# Side-chain replacements in a minibinder against ribonuclease VapC

The site on ribonuclease VapC from Actinomycetota posed a problem of mixed chemistry. Hydrophobic side chains and exposed backbone lay among acidic and basic residues, spread over helices and loops. The 82-residue minibinder had to cover the nonpolar surface while accommodating charges of both signs.

Target sequence: MTSLVVDASAMFKCLVCEEWSREAVSILQRAEGLTAPDLLYAECANAIWKRVRRGLLVGSDADDLVAQLRAYPLQALPLGDLTADALRISLAFDHPIYGCYYVAAAIQSGHTLVTADRVLAKLARDVGLEERVVLLGEERS

Starting binder: MSERERRREALREMLEAARKARDSDPKEGARLYMEALRRYEEAGGEPYYLEFLKQQNARALERGDEESIRGIIRDLEEMIEE

The two are predicted to dock like this:
């Protein structure tokens, strides 16, 4: 069973080439299903905006990237359905709420969390998802 | 020269082009990158992940997008070692 919860750091590597983009694309392409909190779209949009402000993308690139993001067959999870669990995790582990939505999604779905964010991967492992967490760039056996 | 050997040579040319874009001449590096990519595909190489990322890679090299260029170089280094 290789269905995934995908966070913005992993998804963005499939939109713009960064370190570990080849790994990110490979993992997402092999997945039986892709799931993410609705927050994913806002975070990817913010990442695009940051690159435009830094002069690394122009406005027409941003439109292309949004179209590509929207083309992924993501099952988007409403934040309202995740909020109680996300807040419980946030309070118990003293972690900002936004990452906790992805961990809550992984718990509720039973899917594997894929992220390039080391802090989020650690949180997910501390919560108890150790074998259901993939950190991009990390050596795996 | 076999297709495998031609693919590896094309990958080395792509890597050299990406380093040129990083180090000295973004536009010439991007141009050479796309030329080598065509040779890679002509030698039976699977397109460098998604068609969309091929265009983004060329743009990243031309614009000096350091994060993307590091990713491009690392991916090429890994592919060459395979």
């Amino acid at each position: 069973m290789t269905s995934l919860v995908v966070d913005a750091s992993a998804m963005f590597k499939c939109l713009v080439c960064e370190e570990w983009s080849r790994e990110a694309v490979s993992i997402l392409q092999r997945a039986e299903g892709l799931t993410a909190p609705d927050l994913l779209y806002a975070e990817c949009a913010n990442a695009i905006w940051k690159r435009v402000r830094r002069g690394l993308l122009v406005g027409s690139d941003a439109d292309d990237l949004v179209a590509q993001l929207r083309a992924y067959p993501l099952q988007a999870l409403p934040l309202g359905d995740l909020t109680a669990d996300a807040l419980r995790i946030s309070l118990a582990f003293d972690h900002p709420i936004y990452g906790c939505y992805y961990v809550a999604a992984a718990i509720q779905s039973g899917h594997t969390l894929v992220t390039a964010d080391r802090v989020l991967a650690k949180l997910a492992r501390d919560v108890g998802l150790e074998e259901r967490v993939v950190l991009l760039g990390e050596e795996r056996s | 020269m076999s297709e495998r050997e031609r693919r590896r040579e094309a990958l080395r040319e792509m890597l050299e082009a990406a380093r040129k874009a990083r180090d000295s001449d973004p536009k010439e590096g991007a141009r050479l990158y796309m030329e080598a990519l065509r040779r890679y595909e002509e030698a039976g190489g699977e397109p460098y992940y998604l068609e969309f990322l091929k265009q983004q890679n060329a743009r990243a090299l031309e614009r000096g997008d350091e994060e993307s260029i590091r990713g491009i170089i690392r991916d090429l280094e890994e592919m060459i070692e395979e």

All structures and binding effects here were model predictions, and experiments might show something different. Each mutant was compared with the parent sequence, meaning the best design up to that point. Replacements always refer to the binder.

## Y49F and D65Y

Both positions lay in binder loops. Y49 rested on the target's S21, R22 and V25, while D65 formed a salt bridge with its R51 and touched L56. Replacing them with phenylalanine and tyrosine was predicted to impair binding. The mutant had no reliable placement on the target. Losing the hydroxyl at 49 or the charge at 65 could have been responsible.

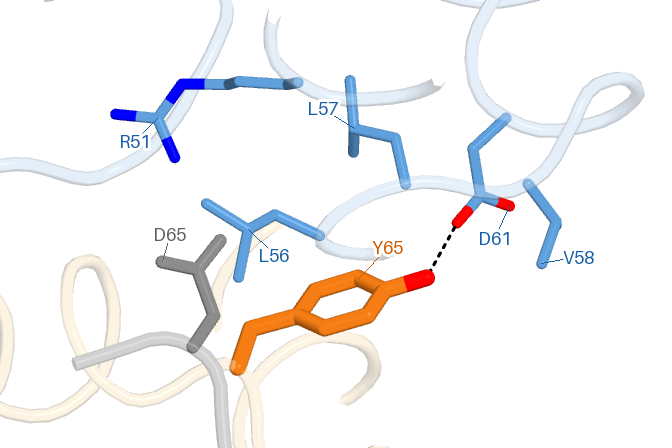
D65Y near target R51, L56 and D61, with the old side chain gray, the new one orange and target residues blue. In every panel, a dashed line is a polar contact in that particular model; a bond that most other predictions lack is treated as absent in the text.

## Y49V and D65N

The next mutant put valine in place of the ring against target V25, and an amide in place of the acid facing target R51. The pair was predicted to be damaging, and its binding position was uncertain. Valine has less reach than tyrosine and asparagine cannot form a salt bridge, so either was a plausible cause.

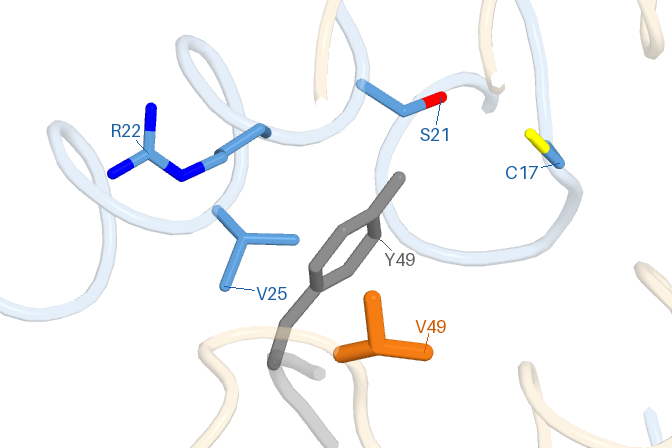
Y49V beside target S21, R22 and V25.

## Y49R and F52L

Y49 became arginine, and F52, which lay on helix 3 against target D64, L65 and Q68, became leucine. Predicted binding was impaired, with no dependable arrangement of the two chains. Both aromatic surfaces were gone, and the new positive charge may have been unwelcome near target R22.

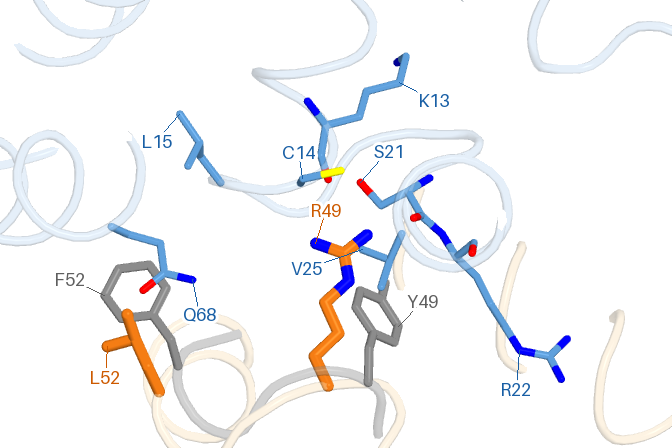
F52L and Y49R laid onto the parent's pose, near target L15, R22, V25 and Q68.

## S68H

On helix 4, S68 made hydrogen bonds to the target's C17 backbone and to R51. Histidine here was predicted to be damaging, and the complex could not be modelled with confidence. An imidazole ring was probably too bulky for a place where a small hydroxyl approached the backbone closely.

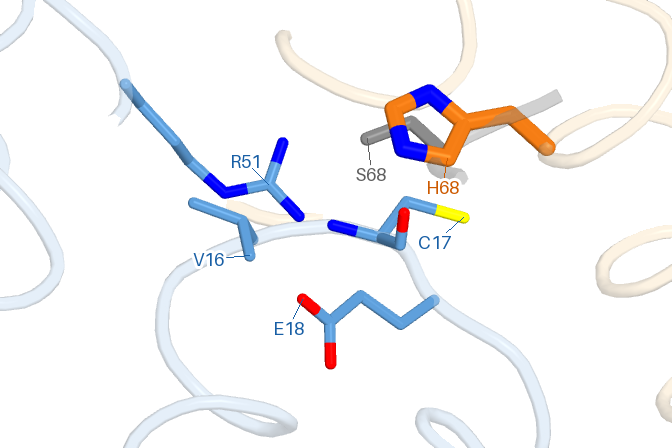
S68H next to target C17 and R51.

## R63N

R63, on helix 3, formed a salt bridge with target D61. Its replacement by asparagine was predicted to impair binding and left the docking unresolved. A short, neutral amide presumably could supply neither the reach nor the charge that suited this acid.

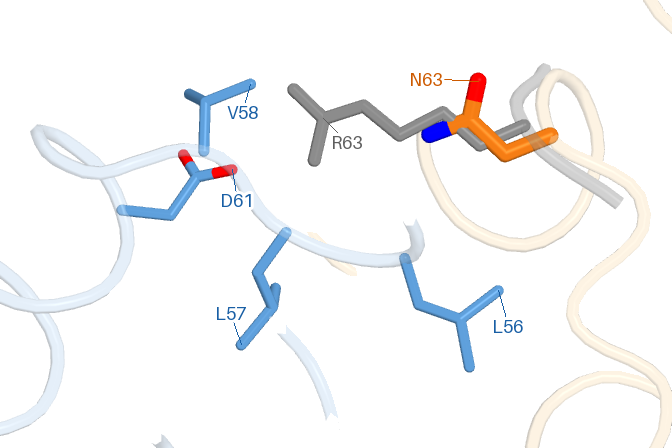
R63N with target L56, V58 and D61.

## Y49L and R74M

Leucine replaced Y49 over target S21, R22 and V25, and methionine replaced R74, which lay on helix 4 against target E19 and W20. The combination was predicted to be damaging. No trustworthy geometry emerged, so the loss of the ring could not be separated from the loss of a positive charge near E19.

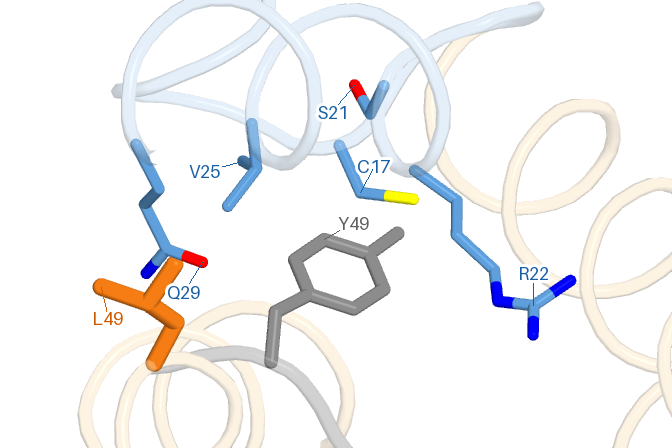
Y49L overlaid on the parent's pose, beside target S21, R22 and V25.

## R63H and E82W

This mutant altered two charged residues: R63, paired with target D61, and the C-terminal E82, paired with target R22. Histidine and tryptophan together were predicted to impair binding, and the binder's location became doubtful. Histidine is mostly neutral and tryptophan uncharged, so both salt bridges were probably forfeited.

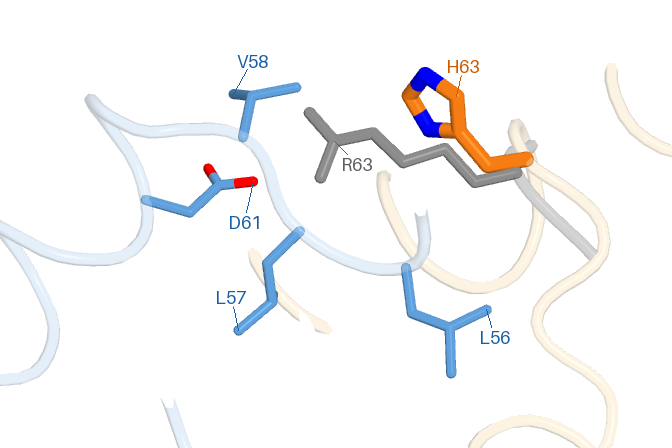
R63H placed on the parent's pose, near target L56 and D61.

## S68M

Methionine replaced the serine that bonded to the target's C17 backbone and R51. This too was predicted to be damaging, without a credible model of the complex. Since both a ring and a flexible chain fared poorly, the position seemed to favor a small hydrogen-bonding group.

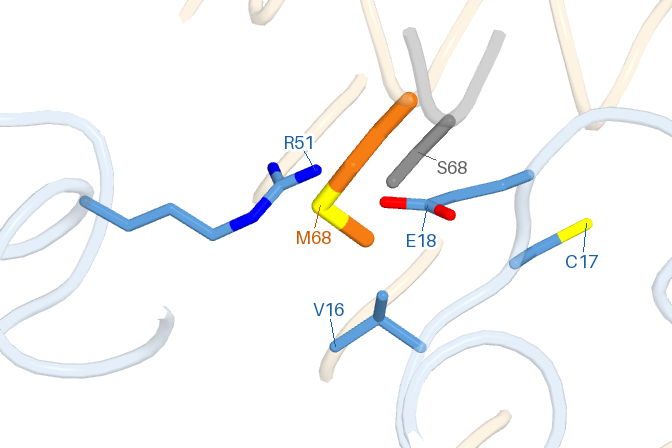
S68M among target V16, C17, E18 and R51.

## D75N

D75, on helix 4, lay against target R22. Changing it to asparagine was predicted to impair binding, and no firm placement was found. The shape hardly changed, which suggested that negative charge near R22 mattered in this parent even without a defined salt bridge.

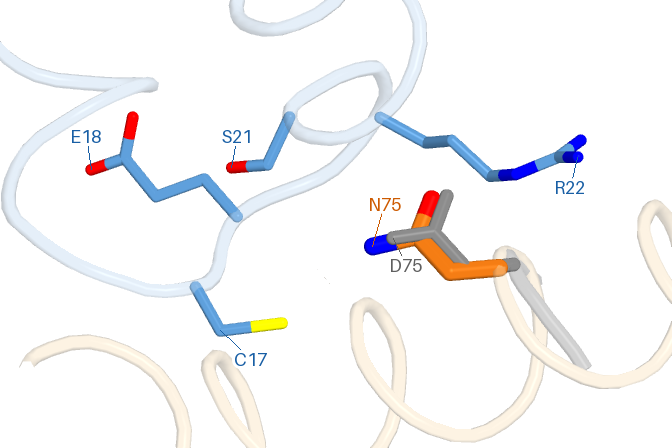
D75N near target S21 and R22.

## F52W and D65G

F52, against target D64, L65 and Q68, was enlarged to tryptophan, while D65, the partner of target R51, was reduced to glycine. The prediction was for impaired binding, with an ill-defined interface. The indole may have been too large, or glycine may have loosened the loop as well as removing its charge.

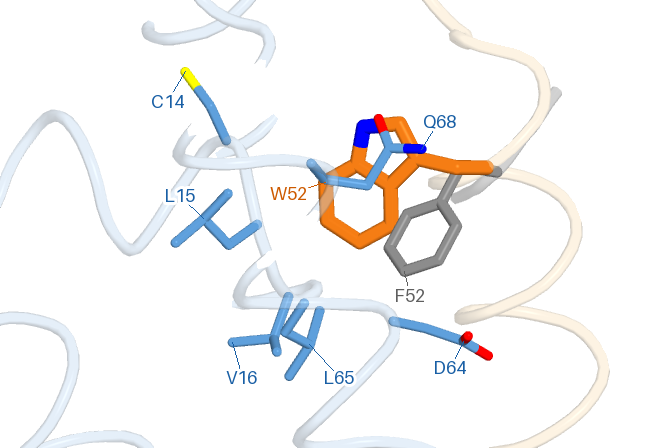
F52W near target L15, D64, L65 and Q68.

## Q56A and E67V

Q56, on helix 3, only grazed target L15, L57 and L65. E67, on helix 4, formed salt bridges with target R51 and R54 but also sat near the like-charged E18. Alanine and valine at these positions were predicted to be damaging, and the pose was unreliable. Any relief from repulsion may have been outweighed by the loss of charge pairing.

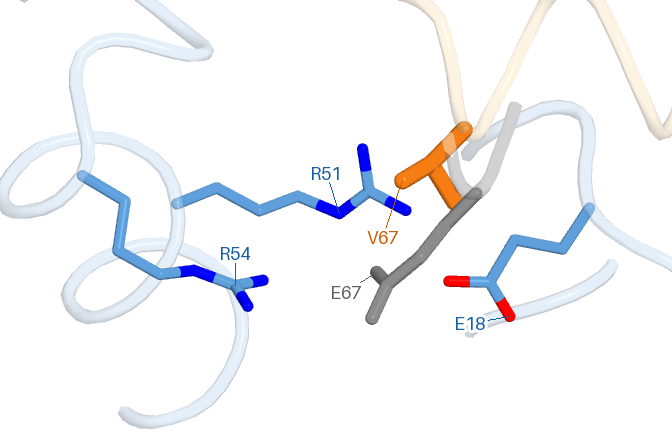
E67V with target E18, R51 and R54.

## G71Y

G71, on helix 4, made only marginal contact with the target's C17–E19 loop. Tyrosine was predicted to improve binding greatly. Its ring lay across E18 and E19, probably filling space that glycine left empty; glutamates offer methylene groups for such packing despite their charged tips.

Elsewhere, Q56 settled against target L65 and S68 against C17, and E67 no longer crowded target E18. S68 lost its hydrogen bond to target R51, and R74 its packing on E19. This mutant became the parent sequence.

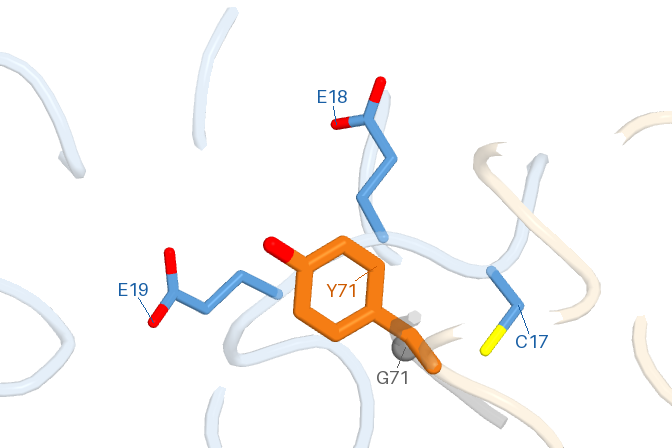
G71Y at target C17, E18 and E19.

## S68T and Y71I

Threonine replaced S68, which touched target C17 and bonded to its backbone, and isoleucine replaced Y71 over target E18 and E19. The pair was predicted to be severely damaging. T68 still touched C17 but lacked the hydrogen bond, and I71 contacted C17 and E18 without reaching E19. D65 and E67 both lost their salt bridges to target R51. These β-branched side chains may have shifted helix 4, though neither was tested alone.

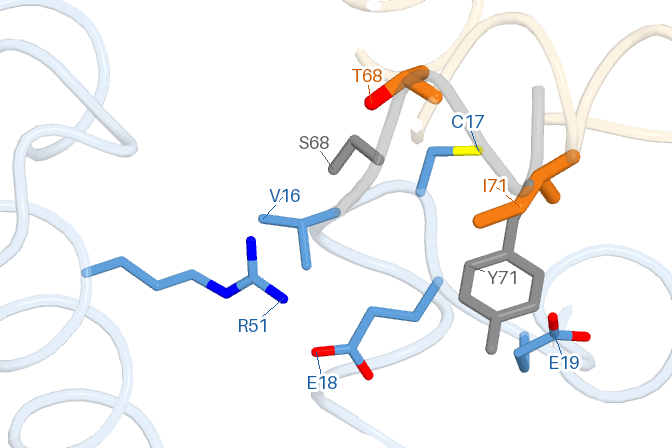
S68T and Y71I beside target C17, E18, E19 and R51.

## Y49E and L53I

In this parent, Y49 only brushed target R22, V25 and Q29, and L53 on helix 3 rested on target V16. Glutamate and isoleucine were predicted to impair binding sharply. No convincing complex resulted, and the parent's light contacts did little to explain so large an effect.

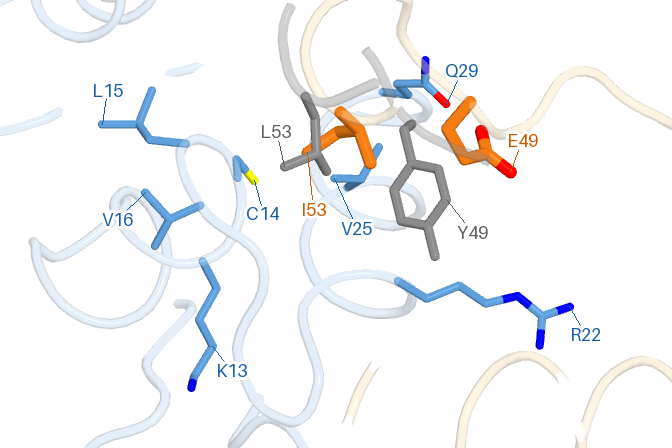
Y49E and L53I near target V16, R22, V25 and Q29.

## Q56N and Y71F

Q56, against target V16 and L65, was shortened to asparagine, and Y71, over target E18 and E19, lost its hydroxyl. Together these replacements were predicted to be advantageous. N56 made hydrogen bonds to the target's L15 backbone and Q68, while F71 kept the ring's contacts, suggesting that the hydroxyl was dispensable.

E46 gained a salt bridge with target R22, Y49 met V25 and F52 met C14. The L53–V16, R59–D64 and D75–R22 contacts (binder residue first) disappeared. The shorter amide may have fitted better, but its effect was not isolated. Both replacements entered the parent sequence.

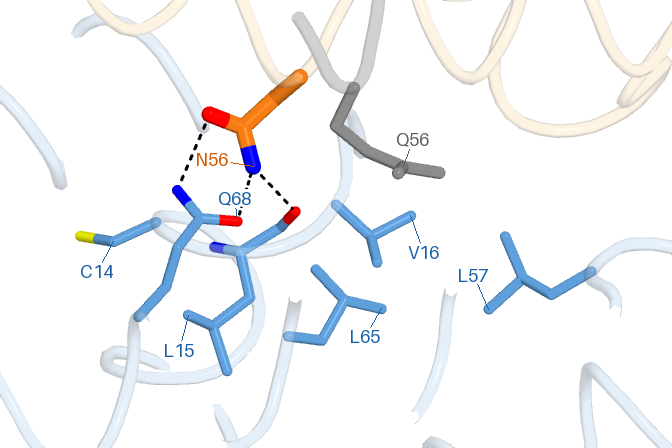
Q56N with target L15, V16, L65 and Q68.

## N56D and N57K

Aspartate replaced N56, the partner of the target's L15 backbone and Q68, and lysine replaced N57, which scarcely reached target C17. Predicted binding was heavily impaired. The binder adopted a different pose, with D56 against V16 and C17 and bonded to the C17 backbone, and K57 also against C17. An aspartate side chain cannot donate a hydrogen bond to a backbone carbonyl as asparagine can, which may have contributed.

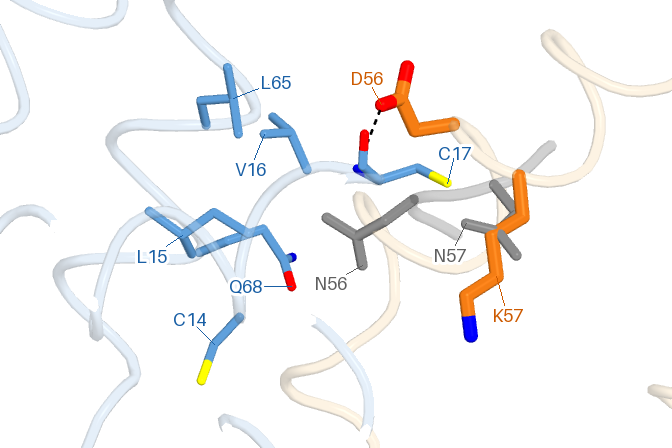
N56D and N57K near target L15, V16, C17 and Q68.

## L53M and Q55H

On helix 3, L53 by now had no persistent target contact, while Q55 formed a hydrogen bond with target Q68. Methionine and histidine were predicted to improve binding. Neither new side chain touched the target consistently. F52 gained contact with target L15, whereas R59 lost contact with L65 and S68 lacked a hydrogen bond to R51. The contacts did not clearly explain the gain, which may have been indirect. This mutant became the parent sequence.

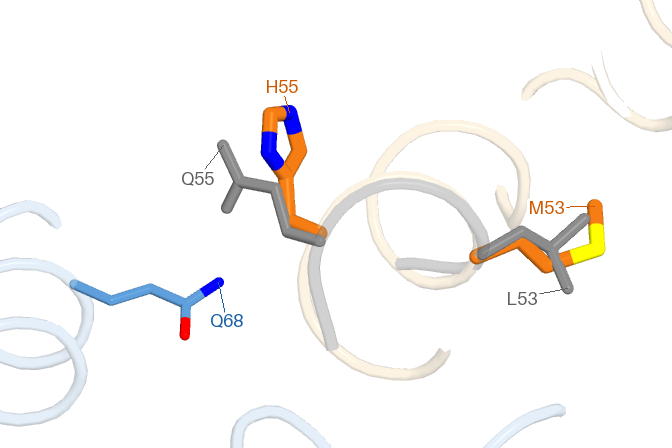
L53M and Q55H, with target Q68.

## Y48R and F71L

The loop residue Y48, resting on target Q29 and R30, became arginine, and F71, over target E18 and E19, became leucine. This mutant was predicted to be highly damaging. R48 touched Q29 and bonded to it through the binder backbone, but left R30, perhaps through charge repulsion. L71 retained the ring's partners, although it may have covered them less well. F52 lost contact with target L15, and E67 with R51 and L56.

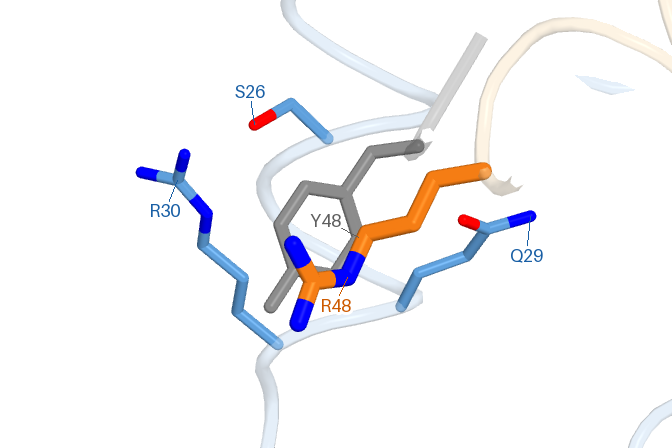
Y48R beside target S26, Q29 and R30.

## Y49E and S68V

Glutamate replaced Y49, which lay against target R22 and V25, and valine replaced S68 at the target's C17 backbone. The two were predicted to impair binding substantially. E49 formed a salt bridge with R22, but E46 lost its own. V68 touched V16 and C17 yet had no hydroxyl for the backbone bond. Y48 shifted from target R30 toward V25, and F52 left L15. The new contacts apparently did not compensate for those surrendered.

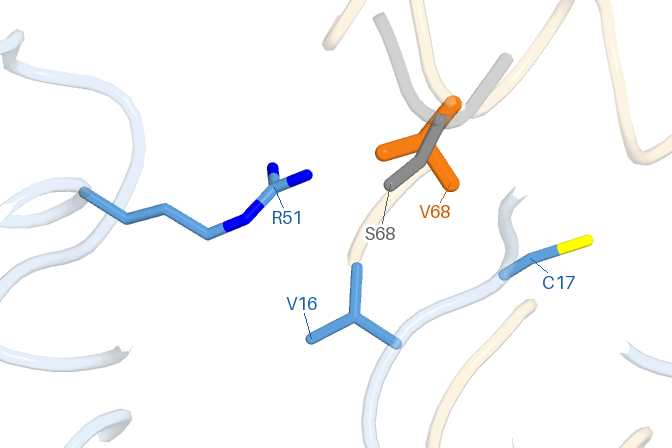
S68V next to target V16, C17 and R51.

## What the predictions favored

The best design carried L53M, Q55H, Q56N and G71F. It was predicted to bind far better than the starting binder, and its interface was modelled with confidence.

Final binder: MSERERRREALREMLEAARKARDSDPKEGARLYMEALRRYEEAGGEPYYLEFMKHNNARALERGDEESIRFIIRDLEEMIEE

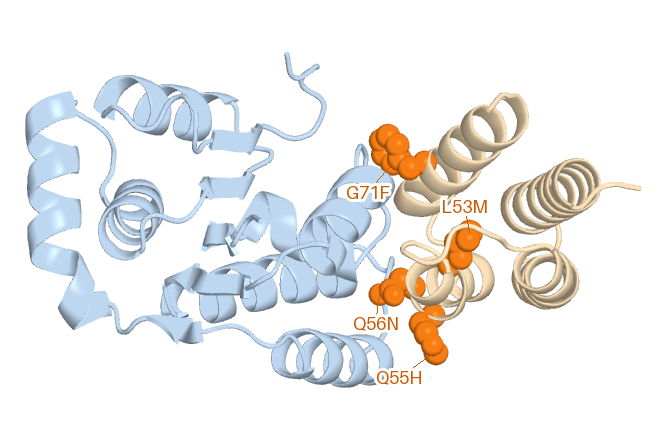
The final complex, with the target pale blue, the binder pale orange and side chains that differ from the start as orange spheres.

The predictions favored an aromatic ring at binder position 71, covering target E18 and E19; tyrosine there gave the only gain traceable to a single replacement. They also favored a small serine at 68 and, less certainly, a neutral asparagine at 56, both bonded to target backbone. F52 covered target C14–C17, S21 and V25, I72 touched C17, and Y48 and Y49 lay along the R22–R30 helix.

Around these contacts, the favored charges complemented the target's: acids at 65 and 67 for R51 and R54, acids at 46 and 82 for R22, arginines at 59 and 63 for D61 and D64, and arginine at 74 for E19.

The predictions argued against bulk at 68 and against neutralizing R63 or D75, at least in the starting binder. Aliphatic residues at 71, aspartate at 56, loss of the acids at 65 or 67, and replacement of the rings at 48, 49 or 52 also looked best avoided, although that evidence came only from double mutants.